The surface this binder covered was a patch of strand and loop on a DUF2147 domain-containing protein from Sphingomonadaceae. It was largely greasy, with L100, F104, I122, L123 and I127 on show, but it also carried two positive charges, R102 and K129. Nearby, D68 sat in a helix, and R5 lay in the chain's N-terminal stretch.

The target chain, which may be one domain of the full protein, read: MAMGRLWAALALLATAANVPVPQPEGRQPQGLWLGPHNNVAVRTGPCGDRLCGWIVWADREAQADARDGGTARLVGTELLEDYRAEGKGQWRGTVFVPDLGRRFSSQISQLSPGQLRVKGCILGGLICKSQLWTRIERLPGQS

The binder was a nanobody, a single antibody domain that reached the target mostly through three loops, CDR1, CDR2 and CDR3. Its starting sequence was: EVQLVESGGGVVQPGGSLRLSCVASRIIVSLSFMAWYRQTPGNQRDWLATIFSDDDIKYADSVKGRFTVSRDNAKNTVYLQMNSLRPEDTALYYCRDKFWSYWGQGTLVTVSS

Computed backbone of the complex, before any changes:
Amino acid sequence: MAMGRLWAALALLATAANVPVPQPEGRQPQGLWLGPHNNVAVRTGPCGDRLCGWIVWADREAQADARDGGTARLVGTELLEDYRAEGKGQWRGTVFVPDLGRRFSSQISQLSPGQLRVKGCILGGLICKSQLWTRIERLPGQS
Amino acid sequence: EVQLVESGGGVVQPGGSLRLSCVASRIIVSLSFMAWYRQTPGNQRDWLATIFSDDDIKYADSVKGRFTVSRDNAKNTVYLQMNSLRPEDTALYYCRDKFWSYWGQGTLVTVSS
Repeated sequence: MAMGRLWAALALLATAANVPVPQPEGRQPQGLWLGPHNNVAVRTGPCGDRLCGWIVWADREAQADARDGGTARLVGTELLEDYRAEGKGQWRGTVFVPDLGRRFSSQISQLSPGQLRVKGCILGGLICKSQLWTRIERLPGQS
Repeated sequence: EVQLVESGGGVVQPGGSLRLSCVASRIIVSLSFMAWYRQTPGNQRDWLATIFSDDDIKYADSVKGRFTVSRDNAKNTVYLQMNSLRPEDTALYYCRDKFWSYWGQGTLVTVSS
């Protein structure tokens, strides 16, 4: 049955994209990341002196969930907004959750060069959920 | 372990009404985002409505005006009031917690003469 889809409940009609992903540079968690349910890929990078992230691929189910939440075009949507460094390997910002049409406070922890922990919270940090995102080199469905 | 238990399904004639209930355990429905879906054989689940912790409610266009979601916080229960039922509303109806991504087991609604 469908699993933890709140963050990754971003089903998309995918046109397969055969685009190699640039290698990450430095300490900032730049690169291409796959969500824990393999249904959304996010490209992270600088936005001024901040860290941001945009959806570059999503499967059909993720796109349908996003449309239900009011996001008509999921690919290109800014998912990770305006994160500021908050210590070693830590960033704080805002995550947009398309299937809810809502924004939540968030933290990103870089656990390794290939793993991010993305944490989203509601009610002023009282209730939180974390996901592990994995660095990828190619979008899903590329040959 | 979180459980969502739907009830209130049954057989009803076209034009009739039913009220579905979803009782939750080990989560607090008023602090989450609770949703109703339905599914017919061979198809993906269709989203119907979501009630948010701030009492905002969103409906799918296909049911707006006929279906109403409400929440009873004291009973930790979410309801789906279905009016003016049609044969195409025949489906298995599911409750979902959209924050933690838990599904109920479903309750069957059959609309037939």

Both chains were numbered straight through from the first residue shown, not by an antibody scheme. Everything here, structures and binding outcomes alike, came out of a computer and not off a bench. Each mutant was compared with the best design so far, which I'll call the reference.

We began in CDR3, with R96->L and S101->R together. Versus the reference, this mutant was probably the weaker binder. In the reference, the binder's R96 sat near the target's R5, positive beside positive, while S101 only grazed M3 and G4. Leucine removed that clash of charges, yet no gain was predicted. The mutant gave no reliable modelled pose, so the contacts did not explain the loss, and the two mutations could not be told apart. The reference stayed as it was.

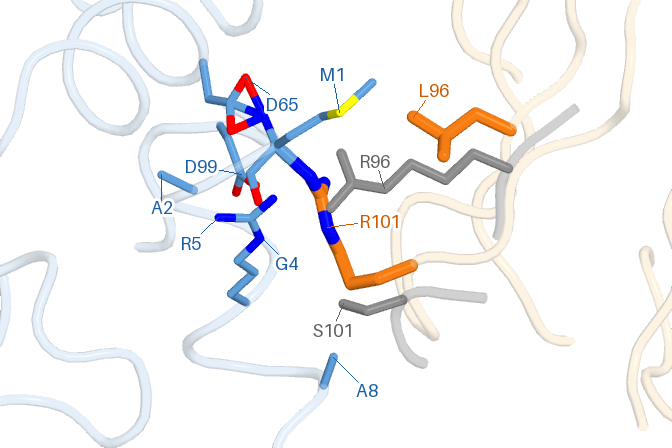
Close-up of R96->L and S101->R, old side chains gray, new ones orange, and target residues M1, A2, G4, R5, A8, D65 and D99 blue. In every panel, a dashed line is a polar contact in that particular model; a bond that most other predictions lack is treated as absent in the text.

The next mutant paired D56->A in CDR2 with R96->Y in CDR3, and it was predicted to underperform the reference in binding the target. D56 had formed a salt bridge with the target's R102, and R96 was still the arginine near R5. Alanine has no charge or polar group to offer R102, which may have been part of the cost. The placement of the mutant was too uncertain to read, though, and tyrosine had changed position 96 at the same time. The reference did not move.

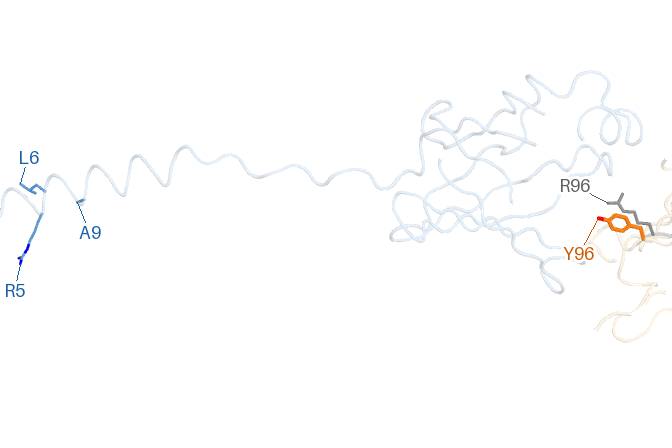
Close-up of R96->Y, with target residues R5, L6 and A9 drawn.

Then came CDR1, with S32->T and F33->Q. With both in place, predicted binding fell. S32 had no steady contact with the target, but F33 lay against L100, F104 and I122, in the middle of the greasy patch. Glutamine is polar, so it was probably a poor replacement for a phenylalanine ring there. That put the suspicion on position 33, without proving it, since threonine had come along too and the modelled pose was not dependable. The reference was kept.

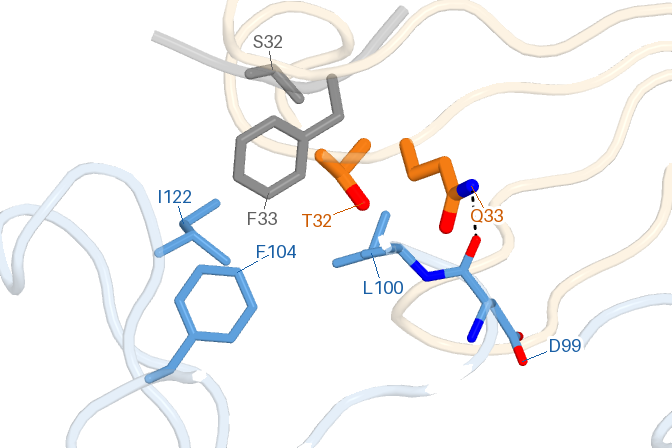
Close-up of S32->T and F33->Q, with target residues D99, L100, F104 and I122 drawn.

Next, F52->Y in CDR2 was combined with F99->A in CDR3. Versus the reference, this mutant was probably the weaker binder. F52 had packed against L100 and R102. F99 had done more: its ring lay on I122, I127 and K129, and its backbone hydrogen-bonded to K129. Alanine is far too small to cover what a phenylalanine ring covers, which likely hurt. Still, the two mutations arrived together and the model gave no trustworthy pose, so the blame could not be fixed on either. Neither was carried forward.

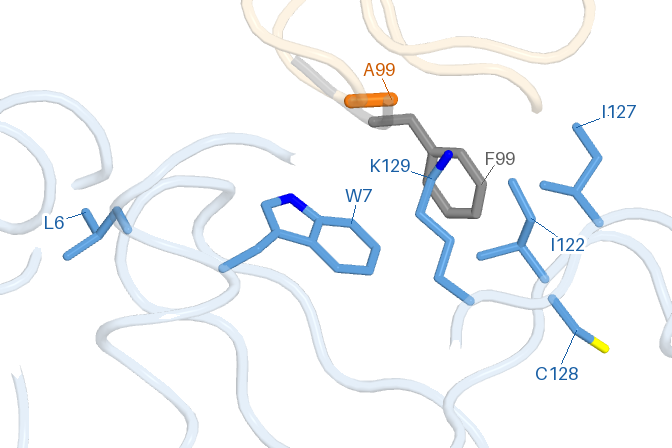
Close-up of F99->A, with target residues L6, W7, I122, I127, C128 and K129 drawn.

Position 56 came back on its own as D56->S, and this mutant was predicted to match the reference in binding the target. The aspartate's salt bridge to the target's R102 gave way to a hydrogen bond from serine to the same arginine. Serine is uncharged but still polar, so keeping a polar partner for R102 may have been enough. With no predicted gain, the reference kept its aspartate.

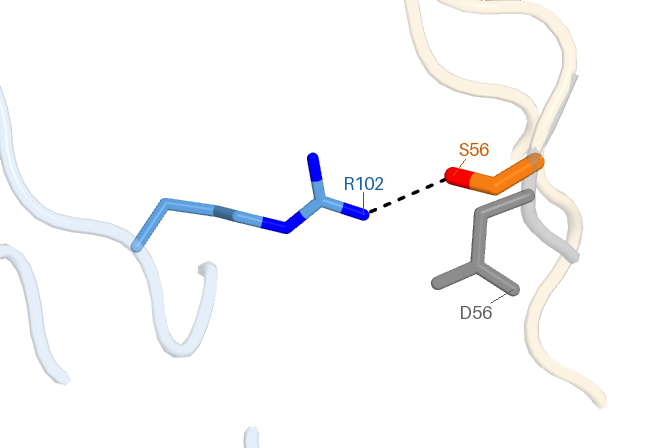
Close-up of D56->S, with target residue R102 drawn.

Position 96 also returned alone, as R96->D. With aspartate there, predicted binding fell. On paper this looked attractive: a negative charge would replace a positive one close to the target's R5. But no settled pose came out of the model, and the supposed attraction brought no predicted benefit. So the proximity of R96 and R5 did not account for how this position behaved, and the contacts offered no better explanation. The arginine remained in the reference.

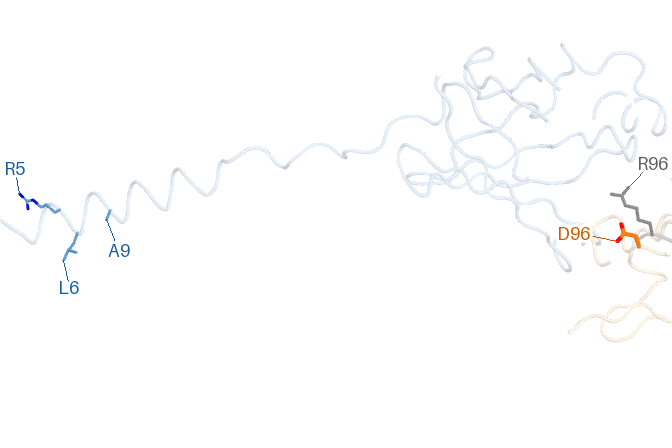
Close-up of R96->D, with target residues R5, L6 and A9 drawn.

Back in CDR2, F52->Y was joined by D56->E. Versus the reference, this mutant was probably the stronger binder. F52 had packed on L100 and R102. Y52 still packed on R102, and its side chain now hydrogen-bonded to the backbone of L100. E56 held the salt bridge to R102 that D56 had made. Tyrosine keeps the aromatic ring and adds a hydroxyl, so the new hydrogen bond was a plausible source of the gain, though the glutamate could have contributed as well. Both mutations were carried forward, and this became the new reference.

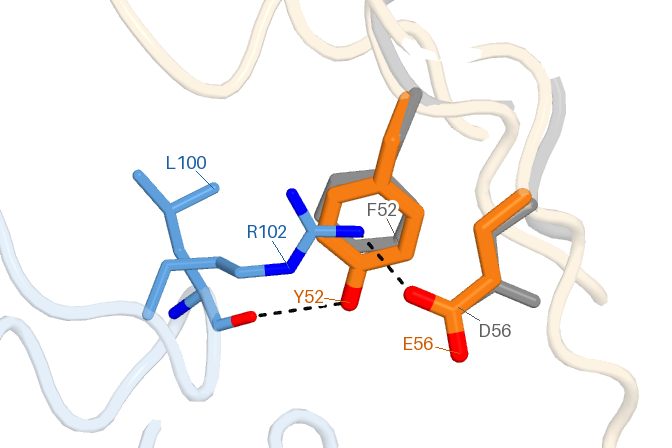
Close-up of F52->Y and D56->E, with target residues L100 and R102 drawn.

On that background came F99->W, in CDR3, and this mutant was predicted to outperform the reference in binding the target, by a large margin. F99 had packed on I122 and K129, with its backbone hydrogen-bonded to K129. W99 kept all of that and also reached F104 and G120. Tryptophan is the larger aromatic, and the extra greasy surface it covered probably explained the gain. Here a single mutation had been made, so the predicted improvement belonged to it. W99 went into the reference.

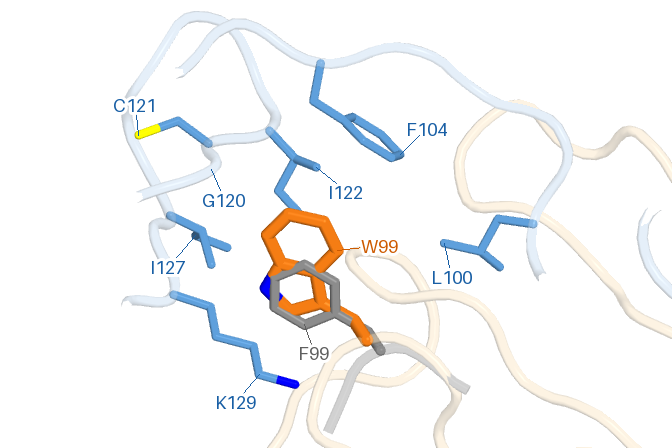
Close-up of F99->W, with target residues L100, F104, G120, C121, I122, I127 and K129 drawn.

Then Y52->W in CDR2 was tried with W100->D in CDR3. With these in place, predicted binding fell sharply. Y52 had been hydrogen-bonded to the backbone of L100 and packed on L100 and R102, while W100 covered I127 and K129. Aspartate might have attracted K129, but it is small and charged, a poor cover for I127, and that probably weighed against it. The mutant had no dependable pose, and its two mutations were never separated, so W52 could not be judged by itself. The reference stood.

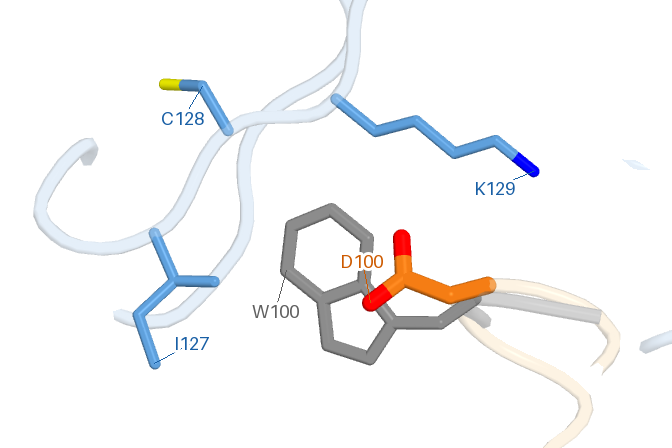
Close-up of W100->D, with the variant laid onto the earlier design's pose and target residues I127, C128 and K129 drawn.

L31->P in CDR1 and S101->V in CDR3 made up the following pair. Versus the reference, this mutant was probably an equally good binder. L31 had packed on the target's L123 and I127, and P31 touched the same two residues. S101 had only brushed K129, and V101 did no more. One nonpolar side chain had replaced another at position 31, with its contacts intact, which fitted the flat prediction. Neither mutation was kept.

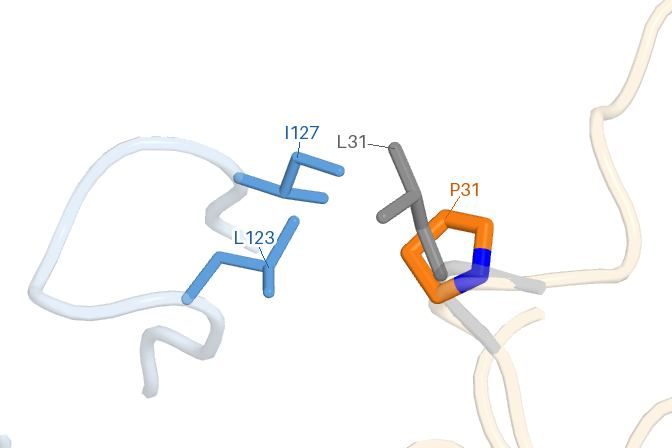
Close-up of L31->P, with target residues L123 and I127 drawn.

Position 31 was changed again, this time as L31->K, along with S53->T in CDR2. The mutant was predicted to outperform the reference in binding the target. K31 still lay along L123 and I127, as the leucine had. S53 had made no steady contact, whereas T53 packed on L123. Threonine is slightly larger than serine and carries a methyl group, so that new contact may have helped, but the pair could not be divided. Both mutations were carried forward into a new reference.

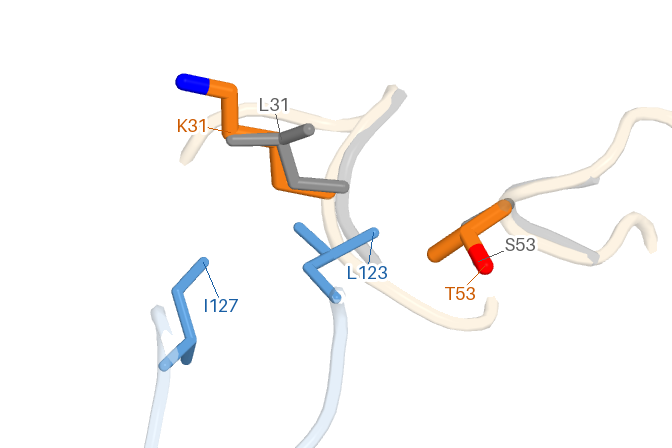
Close-up of L31->K and S53->T, with target residues L123 and I127 drawn.

Now W99->E, at the heart of CDR3. With glutamate there, predicted binding fell a long way. W99 had covered F104, G120, I122 and K129, and its backbone had hydrogen-bonded to K129. E99 packed on K129 and formed a salt bridge with it, but the other contacts went. The whole pose shifted: R96 gained a salt bridge with the target's D65, while K31 lost L123 and W100 lost both I127 and K129. A charged side chain in place of a large aromatic one probably left the greasy patch poorly covered, and two new salt bridges did not make up for it. The reference kept W99.

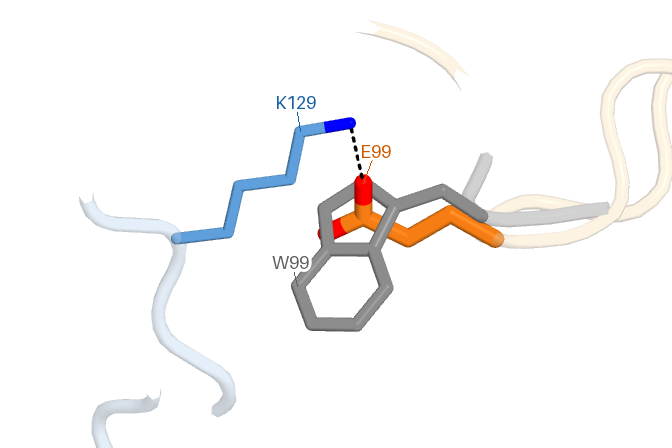
Close-up of W99->E, with the old binder laid onto the new pose and target residue K129 drawn.

One residue back in CDR3 was K98->G. Versus the reference, this mutant was probably the weaker binder, and by a wide margin. K98's side chain had hydrogen-bonded to the backbone of D99 and packed on D99 and L100. Glycine has no side chain with which to do either, and that was the likely reason. The modelled pose was not one to rely on, but a single mutation had been made, so the predicted loss was its own. K98 stayed.

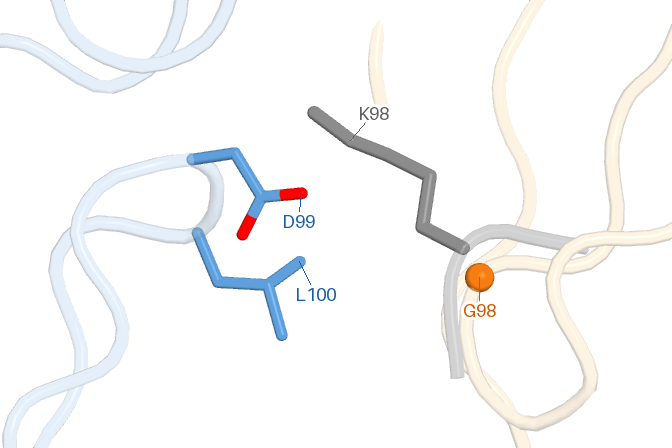
Close-up of K98->G, with the variant laid onto the earlier design's pose and target residues D99 and L100 drawn.

Y52->K in CDR2 was then paired with S101->E in CDR3, and this mutant was predicted to fall far short of the reference in binding the target. On contacts alone, there was plenty to like. K52 still hydrogen-bonded to the backbone of L100, E101 gained a hydrogen bond to H37 and a salt bridge with K129, K58 hydrogen-bonded to the backbone of G69, and W99 touched L100. But K52 had given up the aromatic ring and set a positive charge close to the target's R102, which was probably unfavorable. With E101 present too, that remained a suspicion. The reference was unchanged.

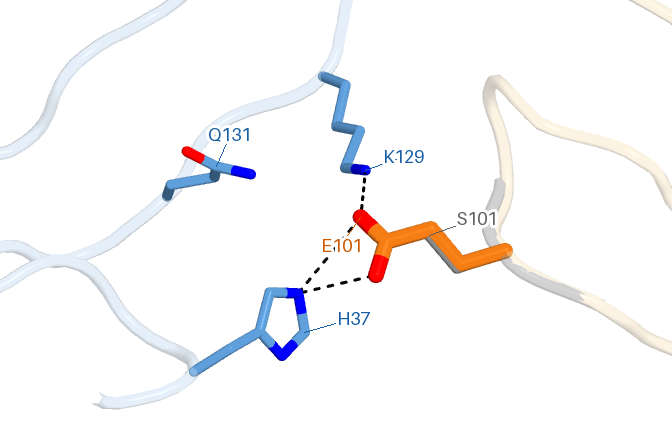
Close-up of S101->E, with target residues H37, K129 and Q131 drawn.

Position 33 came up once more, alone, as F33->G. With glycine there, predicted binding dropped steeply. F33 had packed on L100, F104 and I122, and glycine has no side chain to cover any of them, which probably explained the loss. No firm pose was predicted. This single mutation did show that, by prediction, the phenylalanine mattered, and it strengthened the earlier suspicion about F33->Q. The reference kept F33.

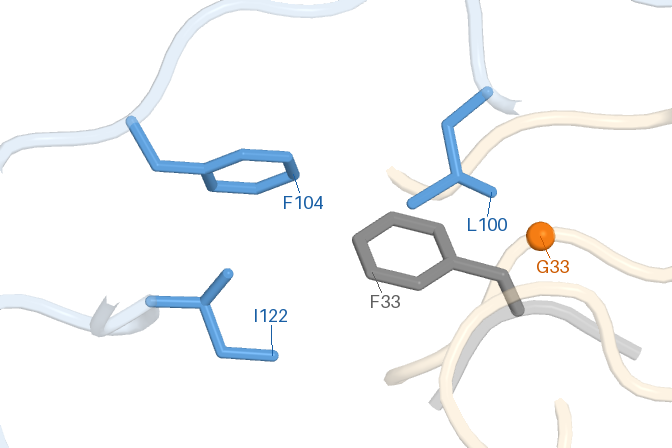
Close-up of F33->G, with target residues L100, F104 and I122 drawn.

That left the reference as the best design overall, carrying L31->K, F52->Y, S53->T, D56->E and F99->W, and predicted to bind far better than the start. Its sequence was: EVQLVESGGGVVQPGGSLRLSCVASRIIVSKSFMAWYRQTPGNQRDWLATIYTDDEIKYADSVKGRFTVSRDNAKNTVYLQMNSLRPEDTALYYCRDKWWSYWGQGTLVTVSS

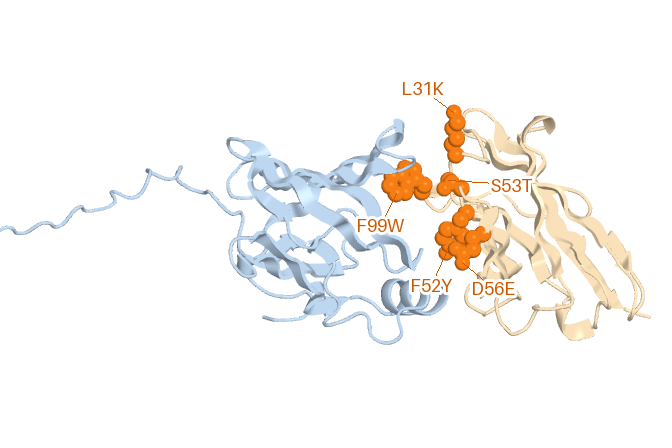
The whole final complex, target pale blue and binder pale orange, with the side chains that differ from the start shown as orange spheres.

So what did the predictions favor against this target? Above all, large aromatic side chains on the greasy patch. Position 99 wanted tryptophan over phenylalanine, and glutamate there was predicted to be costly even with a salt bridge to K129. Position 33 wanted its phenylalanine. W100 probably belonged with them, although its only replacement came together with a change at 52.

Around that core, polar groups worked best with a definite partner. K98 was favored for its reach to D99 and L100. At 52, tyrosine looked best, joining a ring to a hydrogen bond, though it was never tested alone. At 56, facing R102, aspartate and serine came out level, and glutamate sat in the best design; alanine was doubtful, having been tried only alongside a change at 96.

The edges were more forgiving. Position 31 accepted leucine, proline or lysine, and threonine at 53 may have helped. R96 was best left alone: every mutant that replaced it was predicted to be weaker, for reasons the contacts did not show. What the predictions advised against was trading greasy cover for charge, or placing a positive charge beside R102.